The target was a carrier domain-containing protein from Actinomycetes, possibly just one domain of it: MNASPENAPSADERVLAVLRRTTLEIVPEVAPNSFTPERTLSDLGCNSIDRAEIVTLTMEELDIAVPVHEFHQGMDIGTLAALMRKQL

The starting binder was a nanobody of 125 residues: QVQLQESGGGLVQAGGSLRLSCTTSGFTFSGFPFSWFRQAPGEEREFVGAIRRKDGSTDYADSVEGRFTISRDNAKNTFYLQMNSLKTEDTAVYYCARRRPLFADVYDDENVNVWGQGTQVTVSS

Backbone model:
């Protein structure tokens, strides 16, 4: 299926897609179907170093900047993505 | 799946040259730093050199500096080890390695998260 500019993913979809891909690249053991907005990266088995890498690389690809300390261990993926989306 | 595969190993005479390749798949190649390691029989695995993800800068172990060169080709998802002026002491299994992105300047093997399978290099006198 060919994409056109009007069919481009929304900002929310883009953030989640980059976050999901980055998570699976950093921690290949994560099951793809476990990546849902209600879960935390810690729930998926990502340790503190993994989480810092995931957030940093996701923000780098999206060309946004949020201080890494604003991302807490208990923050679910949906909230994490919303925080990043605000900077787009 | 995340994969790293070495190629280009073999037998070479001392003073000769050899080029190893590490072909990668299953991840965004440009987002990661890489290293080469080697392990001779009965020895611990030792660092050979590294290439950073952002600026492509390299560092080398003292024993290979000036003789070995690491490069990367982002279009081919491949990085290389060019080995010149080979010595018998360079005989080892060579491993390519994907390193953790945020600790790029820590070169011990604890910061490798994906290893290749290894390729044998044998330098004869």
């Amino acid at each position: 299926m060919n994409a056109s500019p009007e069919n481009a993913p929304s900002a929310d979809e883009r953030v989640l897609a980059v976050l999901r891909r980055t998570t699976l690249e950093i921690v290949p053991e994560v099951a793809p179907n476990s990546f849902t907005p209600e879960r935390t990266l810690s729930d998926l088995g990502c340790n503190s170093i993994d989480r810092a890498e995931i957030v940093t690389l996701t923000m780098e690809e999206l060309d946004i900047a949020v201080p890494v300390h604003e991302f807490h261990q208990g923050m679910d993926i949906g909230t994490l993505a919303a925080l990043m989306r605000k900077q787009l | 799946q995340v994969q790293l595969q070495e190629s280009g190993g073999g037998l070479v005479q001392a003073g000769g040259s050899l080029r190893l390749s590490c072909t990668t798949s299953g991840f965004t190649f440009s987002g990661f730093p890489f290293s080469w390691f080697r392990q001779a029989p009965g020895e611990e695995r030792e660092f050979v050199g590294a290439i950073r993800r952002k600026d492509g800068s390299t560092d080398y172990a003292d024993s290979v500096e000036g003789r070995f060169t690491i490069s990367r080709d982002n279009a081919k998802n491949t990085f290389y080890l060019q080995m010149n002026s080979l010595k018998t002491e360079d005989t080892a299994v060579y491993y390519c390695a994907r390193r953790r992105p945020l600790f790029a300047d820590v070169y011990d093997d604890e910061n490798v998260n994906v290893w290749g399978q290894g390729t044998q290099v044998t330098v004869s006198s």

Residues are numbered sequentially along each chain, not by an antibody scheme. The target site mixed acidic and hydrophobic side chains, with E25, I26, I49, D50, A52, E53, T56, L57 and E60 in helices and V27, P28 and E29 in a loop. The nanobody's first binding loop, CDR1, lay against target E25 and I26, CDR2 reached E60, and CDR3 touched E25, I26 and the stretch from I49 to L57.

Each design was made from the best one so far, called the template, and compared with it. All structures and binding effects came from computation rather than experiment.

## Design 1: L102R

Binder L102, in CDR3, rested against target A52, E53 and T56, and its backbone hydrogen-bonded to E53. Mutation to arginine was predicted to weaken binding, so the starting nanobody remained the template. No reliable model of the complex emerged. Despite the acids nearby, a long, charged side chain may have fitted this patch less well than leucine.

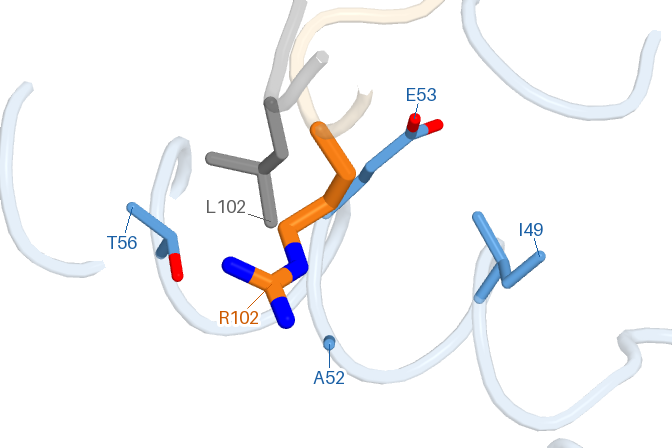
L102R beside target I49, A52, E53 and T56, with the old side chain in gray, the new one in orange and target residues in blue. Here and below, any dashes link polar atoms that lie close in one sampled model; some don't hold up in repeat predictions, and the text doesn't count them.

## Design 2: P101V/F103V

In CDR3, P101 touched target I26, E53 and L57, while F103 leaned on target I49. With valine at both positions, the design came out ahead in the prediction and became the template. V101 kept the contacts with E53 and L57, lost I26, and added a backbone hydrogen bond to E53. V103 had no consistent partner. Valine has the backbone NH that proline lacks, which could explain the gain, although neither mutation was tested alone.

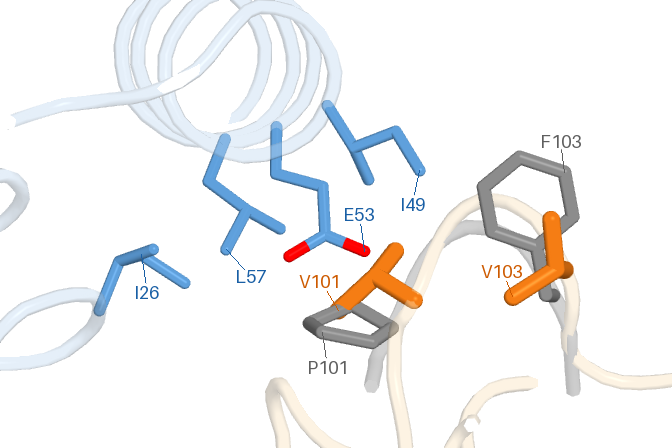
P101V/F103V with target I26, I49, E53 and L57.

## Design 3: F27L/R53A

F27 in CDR1 lay against target E25, and R53 in CDR2 formed a salt bridge with target E60. The double mutation was predicted to be very harmful, and the binder could not be placed with confidence. Losing the aromatic ring, the charge pair or both might have been responsible.

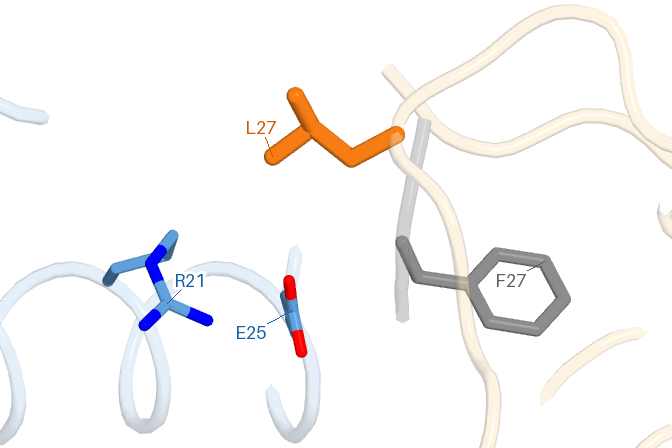
F27L near target R21 and E25, with the variant overlaid on the template's pose.

## Design 4: F32Q/R100Y

Binder F32, in CDR1, covered target I26 and L57. R100, in CDR3, lay along target I49 and E53 and formed salt bridges with D50 and E53. Glutamine and tyrosine in their places underperformed badly in silico, leaving the new contacts uncertain. One mutation made a hydrophobic residue polar and the other removed a positive charge, so either could have been costly.

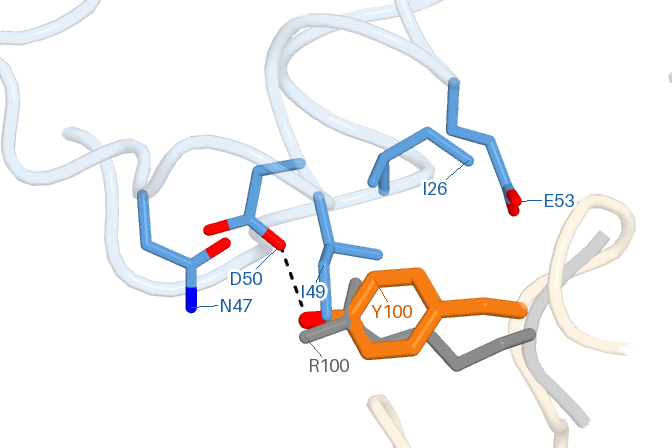
R100Y with target I26, N47, I49, D50 and E53.

## Design 5: N113M

N113, late in CDR3, only grazed target I26. Methionine there was predicted to diminish binding. With no dependable structure, the cause stayed unclear, though a longer nonpolar side chain apparently found nothing useful to grip.

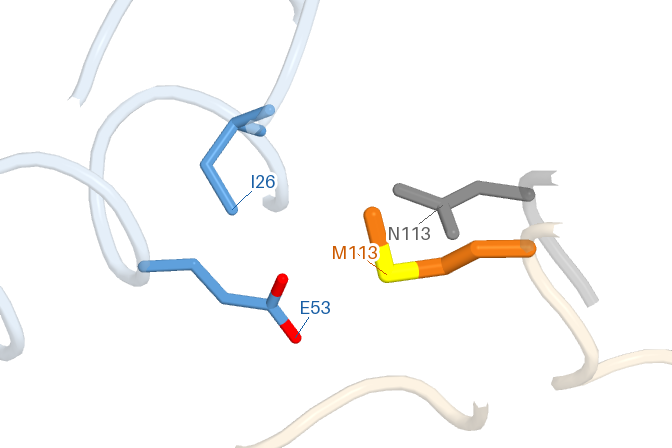
N113M near target I26 and E53.

## Design 6: F27Y

This mutation added a hydroxyl to binder F27, whose ring sat against target E25. The design came out far behind in the prediction and gave no trustworthy binding arrangement. The ring's surroundings may have lacked room for an extra polar group.

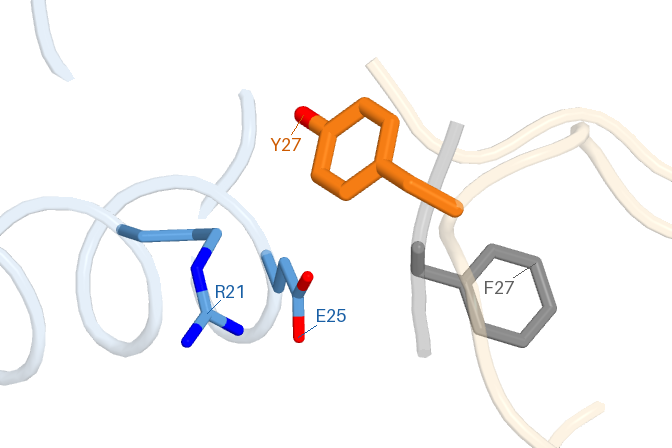
F27Y near target R21 and E25, with the variant superimposed on the template's pose.

## Design 7: F27L

Leucine again replaced binder F27 beside target E25, this time with binder R53 intact. It was predicted to weaken binding sharply, and its contacts could not be assigned. Hydrophobicity alone seemed insufficient without phenylalanine's shape. Because F27L could account for the large loss in design 3, the effect of R53A remained unknown.

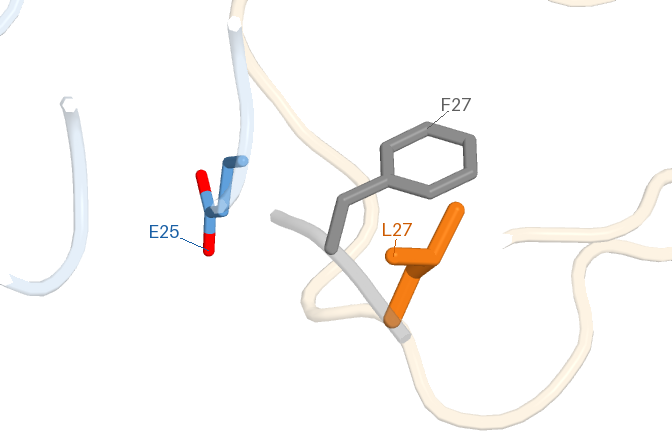
F27L and target E25, with the variant placed on the template's pose.

## Design 8: F27G

Glycine removed the whole side chain of binder F27, the neighbor of target E25. This was predicted to be highly harmful, and no convincing complex resulted. A cavity and a more flexible backbone might both have unsettled CDR1.

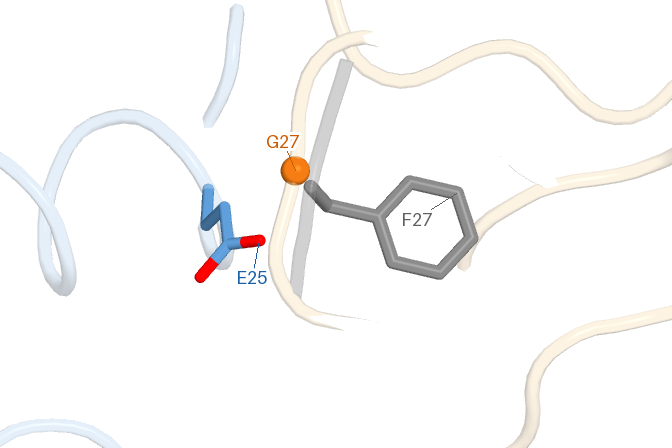
F27G beside target E25.

## Design 9: L102R

Binder L102 still contacted target A52, E53 and T56, but was now flanked by the two valines. In this setting, arginine underperformed by a wide margin in silico, with no reliable placement of the binder. Losses on two templates suggested that this spot suited a nonpolar side chain better than a charged one.

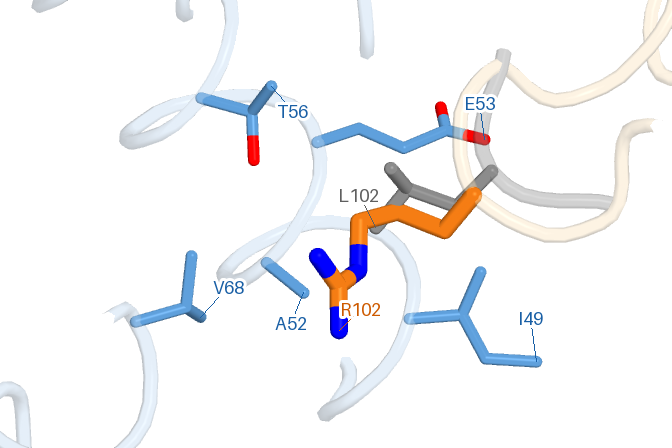
L102R with target I49, A52, E53, T56 and V68.

## Design 10: N113R

Binder N113, with its faint contact to target I26, was changed to arginine. The mutation was predicted to boost binding and joined P101V/F103V in the template. R113 lay against target V27 and formed salt bridges with E29 and D50, while binder L102 lost its contact with target T56. Since methionine had offered length without benefit, the likely advantage was a positive charge that reached both acids.

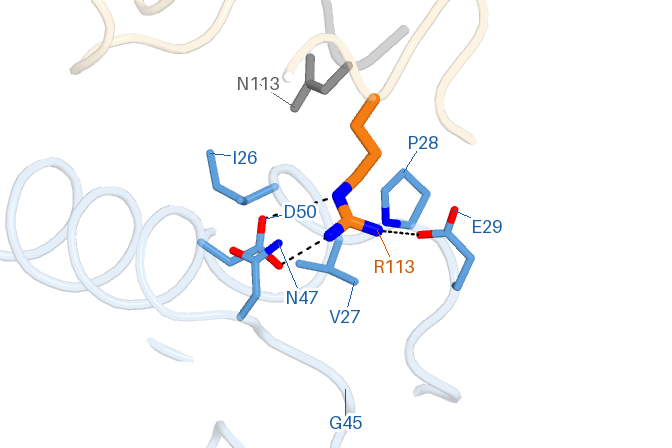
N113R among target I26, V27, P28, E29, G45, N47 and D50.

## Design 11: F32R

Arginine replaced binder F32, which sat on target I26 and L57. The design was predicted to diminish binding greatly. R32 kept L57 and made a salt bridge with target E25, but left I26, and binder T28 lost both its hydrogen bonds to E25. Binder R113 traded its contact with target V27 for a hydrogen bond to the I26 backbone. As with glutamine in design 4, a polar residue probably covered the hydrophobic patch poorly, and the new salt bridge seemed to displace existing bonds.

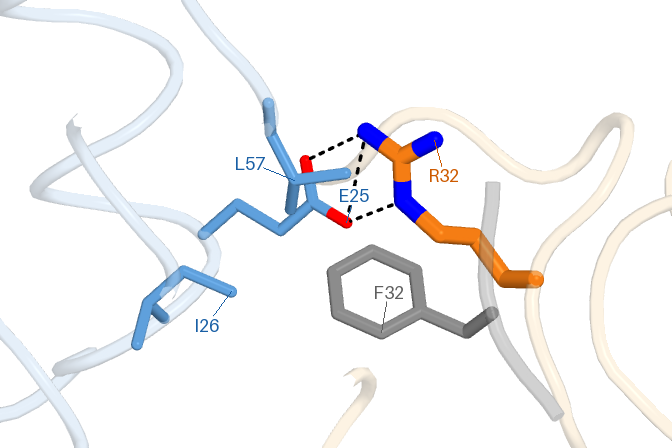
F32R with target E25, I26 and L57.

## Design 12: R98F

R98, at the base of CDR3, hydrogen-bonded to the backbone of target E25. Phenylalanine there came out far behind in the prediction. The resulting complex was too uncertain to read, but a phenyl ring cannot donate that hydrogen bond, a plausible reason for the loss.

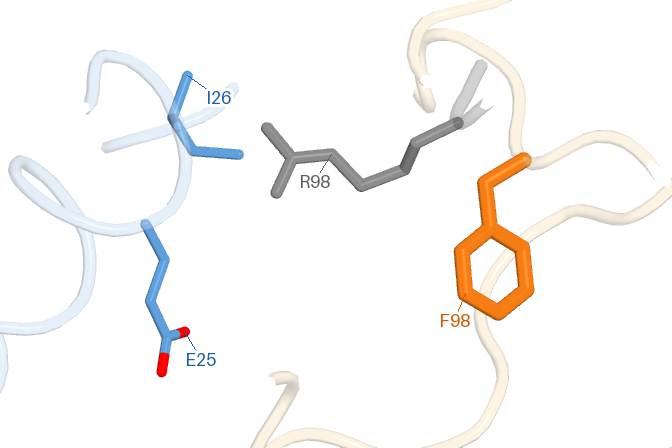
R98F beside target E25 and I26.

## Design 13: F27W/K54R

Binder F27 rested on target E25, and K54 in CDR2 formed a salt bridge with target E60. Enlarging both was predicted to be very harmful. W27 only brushed E25, and R54 held no stable contact. Binder T28 also lost one hydrogen bond to E25 and binder R113 slipped off target V27, although binder F32 gained contact with E25. Keeping aromaticity and charge was apparently not enough, but the two effects could not be separated.

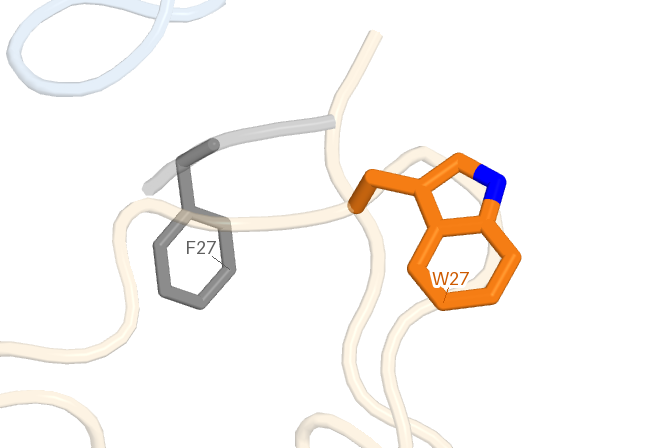
F27W with the template overlaid on the new pose and no target residue near enough to draw.

## Design 14: G31S

G31 in CDR1 made only a glancing contact with target L57. The serine variant outperformed the template in silico and took its place. S31 touched L57 just as lightly, so the contacts did not explain the gain. Serine may have made the loop less flexible.

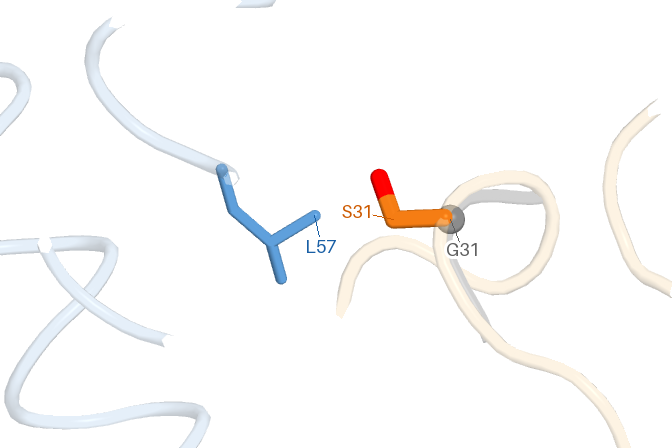
G31S near target L57.

## Design 15: R100F

Binder R100 combined packing against target I49 and E53 with salt bridges to D50 and E53. Phenylalanine was predicted to weaken binding severely. F100 preserved the packing but neither salt bridge. Elsewhere, binder N111 lost contact with target I49, and binder R113 gained a hydrogen bond to the target's I26 backbone. Charge therefore seemed central at this position, consistent with the tyrosine in design 4.

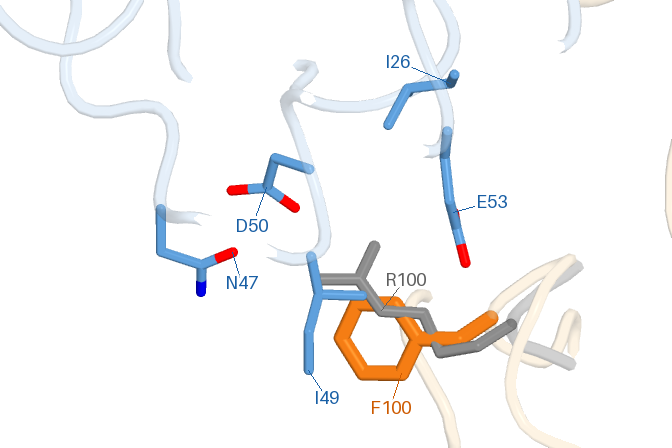
R100F with target I26, N47, I49, D50 and E53.

## Design 16: T28K/R98V

Binder T28 held target E25 through backbone and side-chain hydrogen bonds, while binder R98 now bonded to the target backbone at both E25 and I26. The double mutant underperformed heavily in silico and yielded no credible complex. Disrupting this hydrogen-bond network was a likely cause, though each mutation's share was unknown.

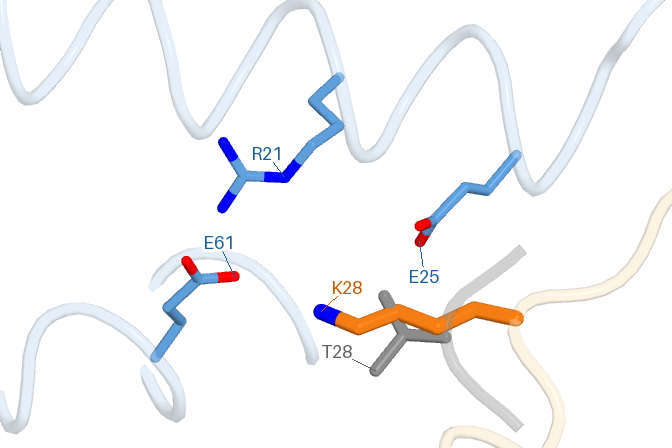
T28K with target R21, E25 and E61.

## What the predictions favored

The best was design 14, carrying G31S/P101V/F103V/N113R: QVQLQESGGGLVQAGGSLRLSCTTSGFTFSSFPFSWFRQAPGEEREFVGAIRRKDGSTDYADSVEGRFTISRDNAKNTFYLQMNSLKTEDTAVYYCARRRVLVADVYDDENVRVWGQGTQVTVSS

It came out far ahead of the starting nanobody in the prediction, with a confidently modelled interface in which binder V103 and N111 both touched target I49.

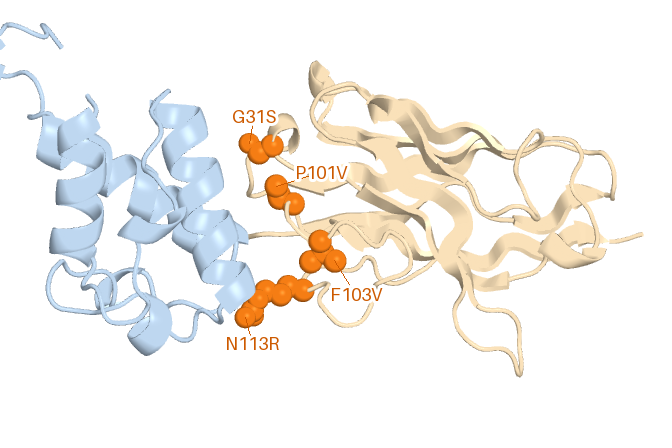
The final complex, with the target in pale blue, the binder in pale orange and the G31S/P101V/F103V/N113R side chains as orange spheres.

The predictions favored positive charge where it reached particular target acids: binder R100 for D50 and E53, and binder R113 for E29 and D50. Binder R53 and K54 paired with target E60, though neither was tested alone. Around target E25 and I26, the preferred binder had phenylalanines at 27 and 32 and hydrogen-bonding side chains at 28 and 98, with T28 changed only as part of a pair. Along the target's I49 to L57 stretch, the predictions favored nonpolar binder residues, namely L102 and the V101/V103 pair, with backbone bonds to E53. Serine was preferred to glycine at binder position 31.

The changes to avoid in the binder were replacing F27, even with another aromatic residue, exchanging R98 or R100 for a ring, and putting arginine at 32 or 102. Although the site was acidic, added charge was predicted to be harmful where it replaced hydrophobic packing.